# Mutating a nanobody against a DUF2325 domain

The target was a DUF2325 domain-containing protein from Bacillota.

Target sequence: MSVVIIGGHERMERIYKDTGKKHGCKVKVFTKMQGNLMKRIGNPDYIVTFTDVVSHKLLDMTMKISRKKNIPNLRCHNSSLQALENALMEVKSNAKVNSLKKNQI

Starting nanobody, numbered sequentially along the chain: QVQLVESGGGLVQPGRSLRLSCAASGYGFSSWDAAWYRQAPGKQRELVASILSDGRIDYADSVKGRFTISRDNGKNTVYLQMNSLKPEDTAVYYCNVGINFYWGQGTQVTVSS

Backbone model:
Amino acid sequence: MSVVIIGGHERMERIYKDTGKKHGCKVKVFTKMQGNLMKRIGNPDYIVTFTDVVSHKLLDMTMKISRKKNIPNLRCHNSSLQALENALMEVKSNAKVNSLKKNQI
Amino acid sequence: QVQLVESGGGLVQPGRSLRLSCAASGYGFSSWDAAWYRQAPGKQRELVASILSDGRIDYADSVKGRFTISRDNGKNTVYLQMNSLKPEDTAVYYCNVGINFYWGQGTQVTVSS
């Protein structure tokens, strides 16, 4: 399962990646606005966006990309490690529900 | 686990009103983003209205002035008030919570003479 993390503190990027790995996720992290963000984000299974530490430009672009590509994007007010773990648990629960819906047909 | 239940759709004459409701069950809804999308036969799903957790509201140009999105955090419910309905508004309307994260099953709105 691939996850893109948007926002949060730049110095925490390795910790964000390591936390995602503990949850069985392949993780990319973007804490700053970058050129050609739509291409760099790609097509992850999920986006998790920290809204407490993020530029307005990065936040708005990420929402636009998520809507255009139909990528689920869970926004979090808090960029703490516990908040990330809670967000990843919610992502995994959502992925399980989507898998069950496919199996019903 | 979060579940979304849409209601309020139906068949109405042009110029009439409908109020859609989307009731959410589960955790985390007091700070979530919500939206209404619609999909007409043979067309792509399109954003109709959104209300973000910070209170920002946006509408598609085709519905501005006619539709109003609102939220009751105490009931974990999002509403779409649809006034001055037109045949072009005929579609299945979907509730969305979190940006594309949770989806309802959809409710049919048909505007016809």

All structures and binding effects described here came from computational prediction, not from laboratory measurement.

Step 1. The binder bearing I99V was predicted to hold the target far less well than the starting design. In CDR3, I99 had rested against target M63 and R67, on a helix, and against N73, on a strand, with which it also shared a backbone hydrogen bond. With valine, no reliable binding pose emerged. Valine is only one carbon smaller, which suggested that this site required a close fit.

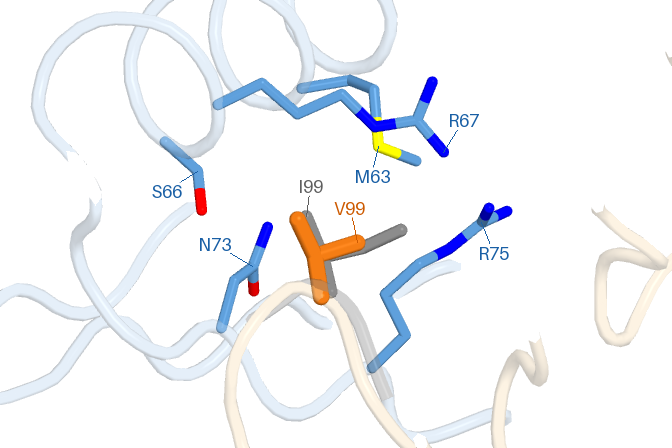
The I99V site with target M63, R67 and N73, showing the old side chain in gray, the new one in orange and target residues in blue. The close-ups each come from a single predicted structure, whose polar contacts are dashed; the text counts only contacts that most of the models share.

Step 2. The F101G variant was expected to bind much less avidly than the starting design. The ring of F101, in CDR3, had lain against target Y46, P72, L74, E90, V91 and N94, while its backbone hydrogen-bonded to N94. The variant could not be placed with confidence. Glycine probably left this largely hydrophobic patch uncovered and made the loop more flexible.

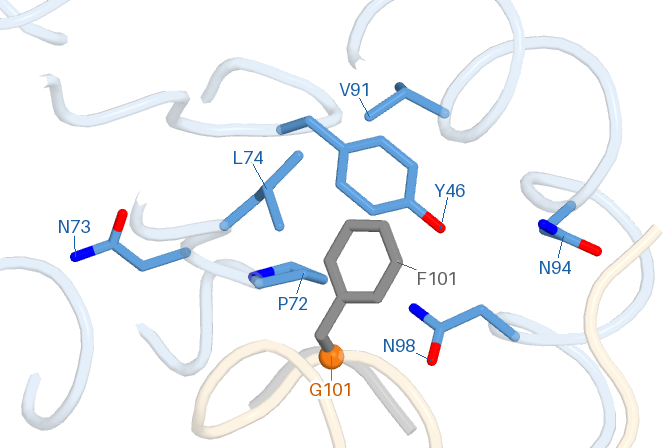
F101G with target Y46, P72, L74, V91 and N94.

Step 3. For G98Y, the computed verdict was strongly unfavorable. G98, in CDR3, had only grazed target N73, whereas tyrosine packed against target L74 and R75. Next door, binder I99 gained contact with target S66 but lost its packing on N73. The bulky ring may have made its contacts at the cost of displacing this sensitive neighbor.

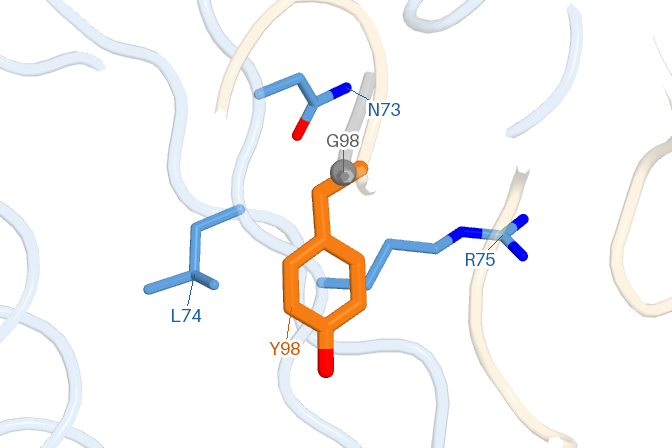
G98Y with target N73, L74 and R75.

Step 4. With R56D, the binder ended up binding worse in the model. R56, in CDR2, had formed a salt bridge with target D60. Aspartate kept no lasting contact, and binder I99 also lost its packing on target R67. The likely cause was the replacement of a long, complementary side chain with a short one carrying the same charge as D60.

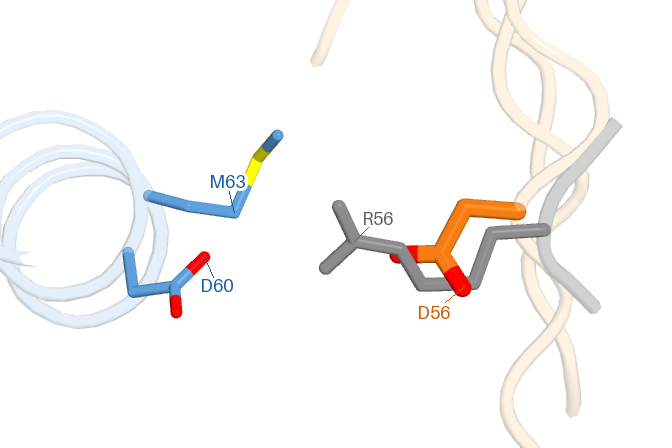
R56D with target D60 and M63.

Step 5. The predicted binding outcome for S53D, relative to the starting design, was a gain. Serine at this CDR2 position had hydrogen-bonded to target R75. Aspartate instead hydrogen-bonded to and packed against target H77, while binder S31 gained a backbone-to-backbone hydrogen bond with R75. An acidic group plausibly suited the neighborhood of an arginine and a histidine. S53D was carried forward.

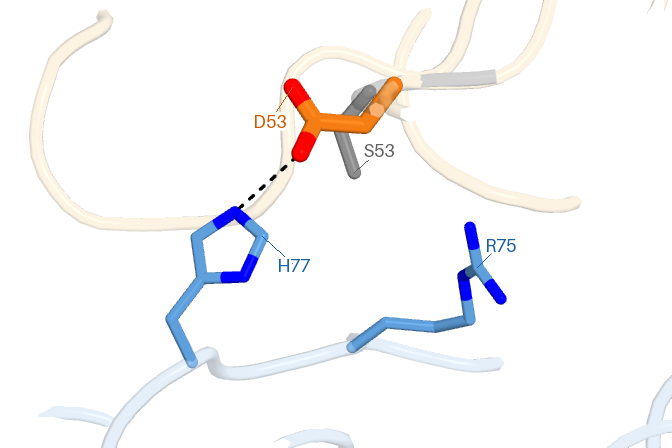
S53D with target R75 and H77.

Step 6. If tested, N100W was expected to come out far behind the best design so far, which now carried S53D. N100, in CDR3, had hydrogen-bonded to the backbone of target S66 and packed against N70. Tryptophan retained only the packing, and binder S31 lost its backbone bond to target R75. A small amide seemed better suited to this end of the target helix than a large ring.

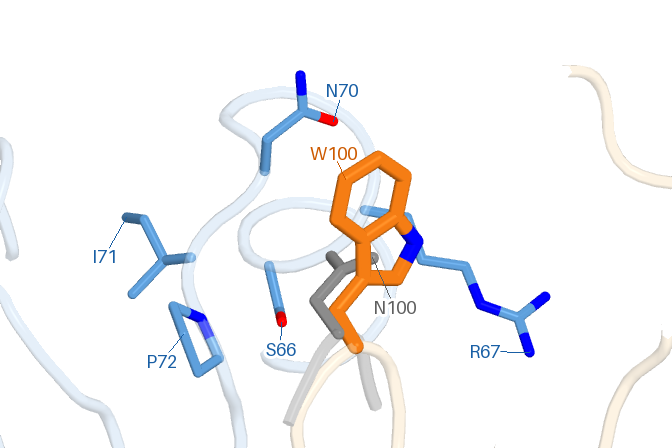
N100W with target S66, R67 and N70.

Step 7. The binder bearing D33N was predicted to hold the target less well than the best design so far. D33, in CDR1, had made a salt bridge with target R75, but asparagine merely brushed R75 and M63. Binder D53 took up a salt bridge with R75 and gave up its hydrogen bond to H77, and binder S31 lost its hold on R75. Since asparagine is nearly the same shape as aspartate, the missing charge was the probable cause.

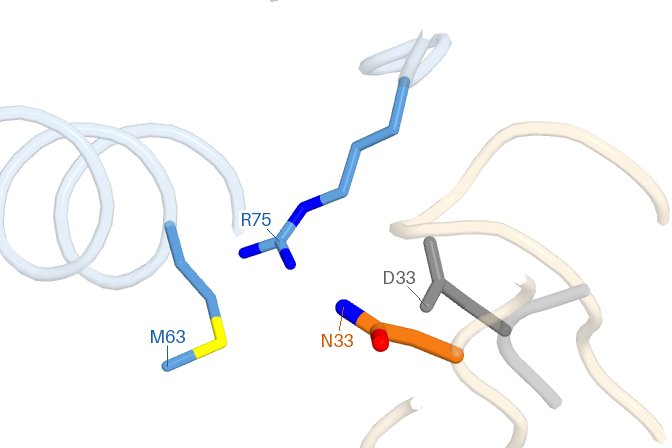
D33N with target M63 and R75.

Step 8. The D33Q variant was expected to bind far less avidly than the best design so far. Glutamine could not reproduce the salt bridge to target R75, and no dependable pose was found. Both neutral replacements had now fared worse, and the extra length of glutamine may have added a poor fit to the loss of charge.

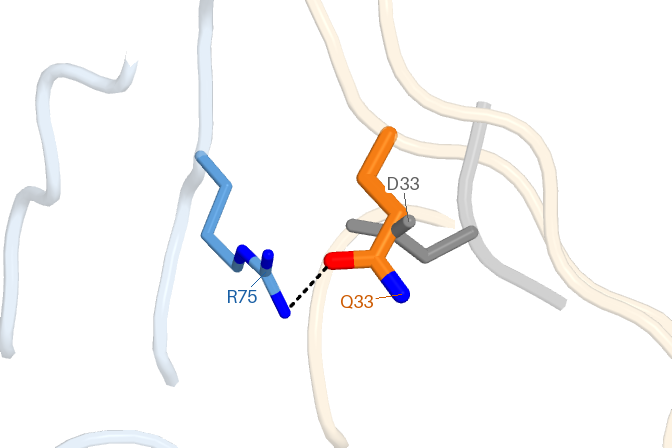
D33Q with target R75.

Step 9. For F101L, the modelled binding verdict was favorable. Leucine kept the packing on target Y46, L74 and N94 and the backbone hydrogen bond to N94, but gave up P72, E90 and V91. Binder N100 gained packing and a hydrogen bond to the backbone of target I71, and binder Y102 gained packing on N94. Unlike glycine, leucine still offered a hydrophobic side chain, and its smaller size may have let the neighboring residues settle closer. F101L was kept alongside S53D.

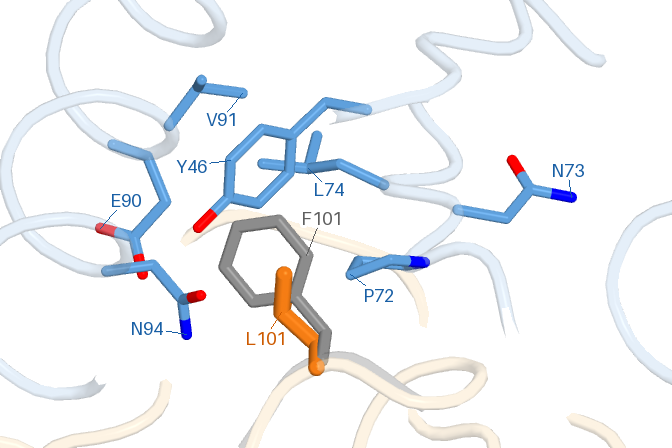
F101L with target Y46, P72, L74, E90, V91 and N94.

Step 10. With L52R+N100V, the binder ended up far worse in predicted binding. L52, in CDR2, had packed against target M63, and N100 had hydrogen-bonded to the backbone of target S66 and I71. The variant had no trustworthy pose. Valine's side chain cannot make such bonds, and arginine brought positive charge toward a surface bearing R67 and R75. Either mutation, or both, could have been responsible.

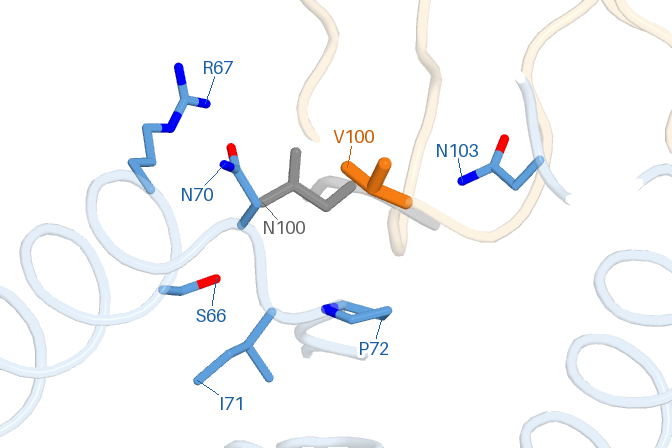
N100V laid onto the earlier design's pose, with target S66, N70 and I71.

Step 11. The computed binding outcome for Y102D, against the best design so far, was a large loss. Y102, in CDR3, had hydrogen-bonded to target E90 and packed against N94. With aspartate, the complex could not be modelled confidently. Removing the ring and placing a negative charge near a glutamate probably both worked against it.

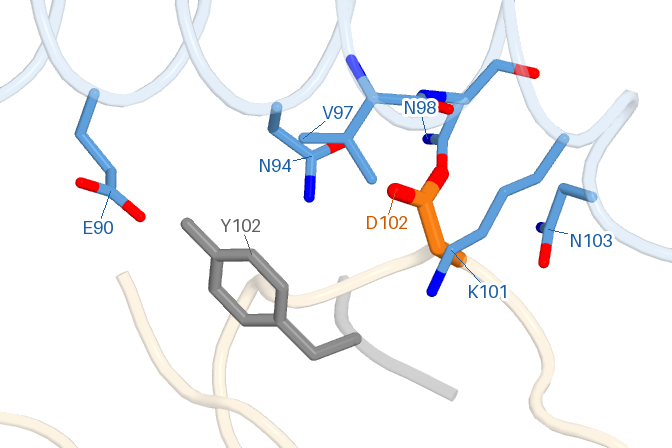
Y102D laid onto the earlier design's pose, with target E90 and N94.

Step 12. If tested, S50E+I99T was expected to fall far behind the best design so far. S50, in CDR2, had hydrogen-bonded to target R67, and I99 had packed against M63, R67 and N73. No convincing pose remained, although glutamate could in principle pair with R67. Threonine is shorter and more polar than isoleucine, so the result agreed with step 1, but the two mutations could not be judged separately.

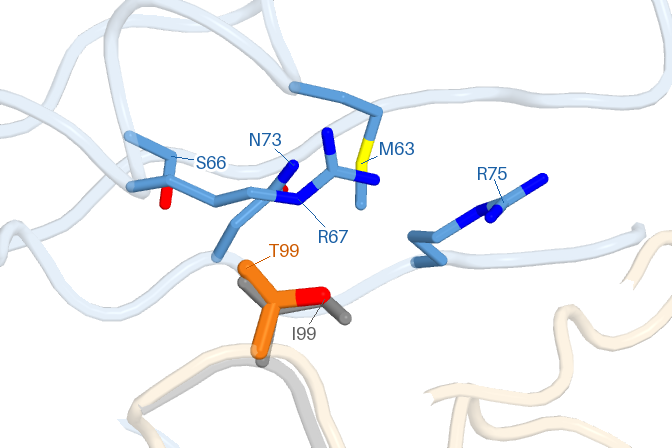
I99T with target M63, R67 and N73.

Step 13. The binder bearing L52Q+I99L was predicted to hold the target much less well than the best design so far. Q52 still packed against target M63. L99 preserved the contacts of isoleucine, including the backbone bond to target N73, and added S66. Binder S31, however, lost its backbone bond to target R75. These modest changes did not explain so large a drop, and neither mutation could be singled out.

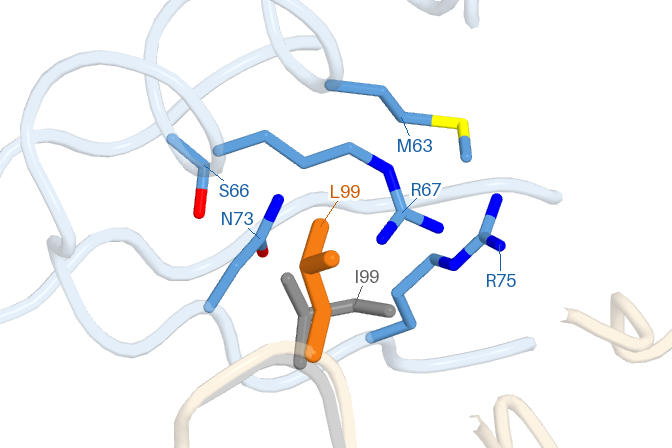
I99L with target M63, S66, R67 and N73.

Step 14. The G28N+S31T variant was expected to bind more avidly than the best design so far. Both positions lay in CDR1, and residue 28 had no stable target contact before or after. S31 had packed against target R75 and shared a backbone bond with it. T31 packed against both R75 and H77 and hydrogen-bonded to the R75 backbone. Binder F29 gained packing on target L74 and C76, while binder L101 lost L74. The pair may have seated CDR1 more snugly against the target strand, though neither mutation was tried alone. Both were carried forward.

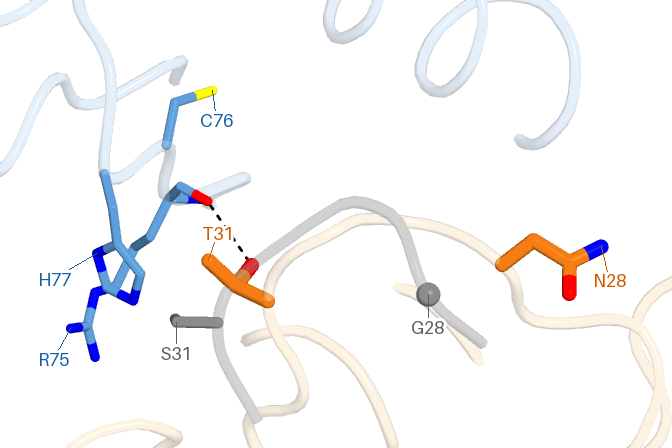
S31T and G28N with target R75, C76 and H77.

Step 15. For L52V+D54R, the predicted verdict was strongly unfavorable. In CDR2, L52 had by now only skimmed target M63, R67 and R75, and D54 had just brushed R75. Valine packed against M63, but arginine found no steady partner. Binder L101 regained target L74, while binder F29 lost L74, C76 and A87. A positive charge near target R75 may have disturbed the fit, but the valine could also have contributed.

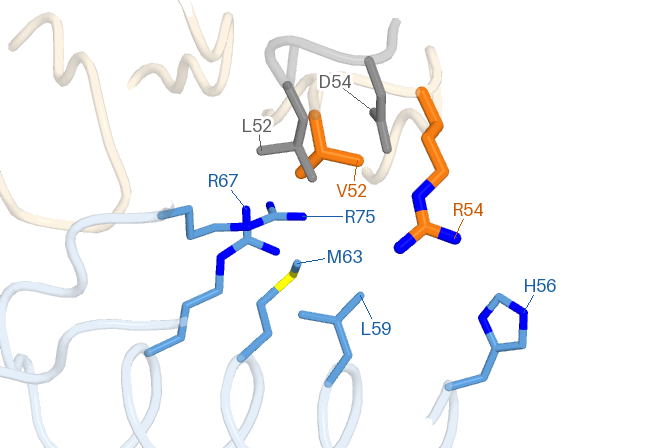
L52V and D54R with target M63, R67 and R75.

Step 16. With D53Q+L101N, the binder ended up binding far worse in the model. D53 had hydrogen-bonded to target H77, and L101 had packed against target Y46 and N94, with a backbone bond to N94. The variant gave no reliable pose. It lacked both the acid introduced in step 5 and a hydrophobic side chain at 101, and either absence might have mattered.

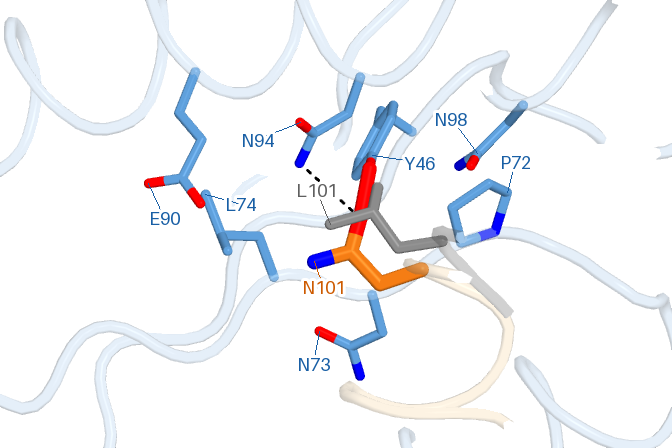
L101N with target Y46, L74 and N94.

The best design overall came from step 14 and carried G28N+S31T+S53D+F101L. It was predicted to bind far better than the starting nanobody, with a confidently modelled interface.

Final sequence: QVQLVESGGGLVQPGRSLRLSCAASGYNFSTWDAAWYRQAPGKQRELVASILDDGRIDYADSVKGRFTISRDNGKNTVYLQMNSLKPEDTAVYYCNVGINLYWGQGTQVTVSS

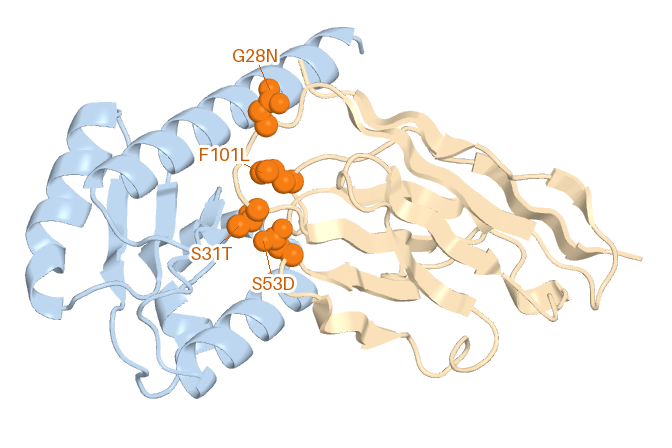
The whole final complex, with the target in pale blue, the binder in pale orange and the side chains that differ from the start as orange spheres.

The predictions favored a binder that gripped the target strand from N73 to C76 and the helices beside it. In CDR3, they favored isoleucine at 99 against target M63, R67 and N73, and asparagine at 100 for hydrogen bonds to the backbone of target S66 and I71. Position 101 called for a hydrophobic side chain against target Y46, with leucine preferred to phenylalanine, and tyrosine at 102 suited target E90 and N94.

In CDR1 and CDR2, the predictions favored aspartate at 33 for target R75, aspartate at 53 for target H77, and arginine at 56, which paired with target D60 in the starting design. Binder T31, introduced together with N28, lay against R75 and H77. Binder F29 covered target L74, C76, N86, A87 and E90, and framework L47 rested on target R67.

The changes to avoid, by these predictions, were a large ring at binder position 98 or 100, a shortened side chain at 99, glycine at 101, a neutral amide at 33, and an acid facing target D60 or E90. Replacements of binder L52 also fared poorly, but always in company with another mutation, so its own preference remained unsettled.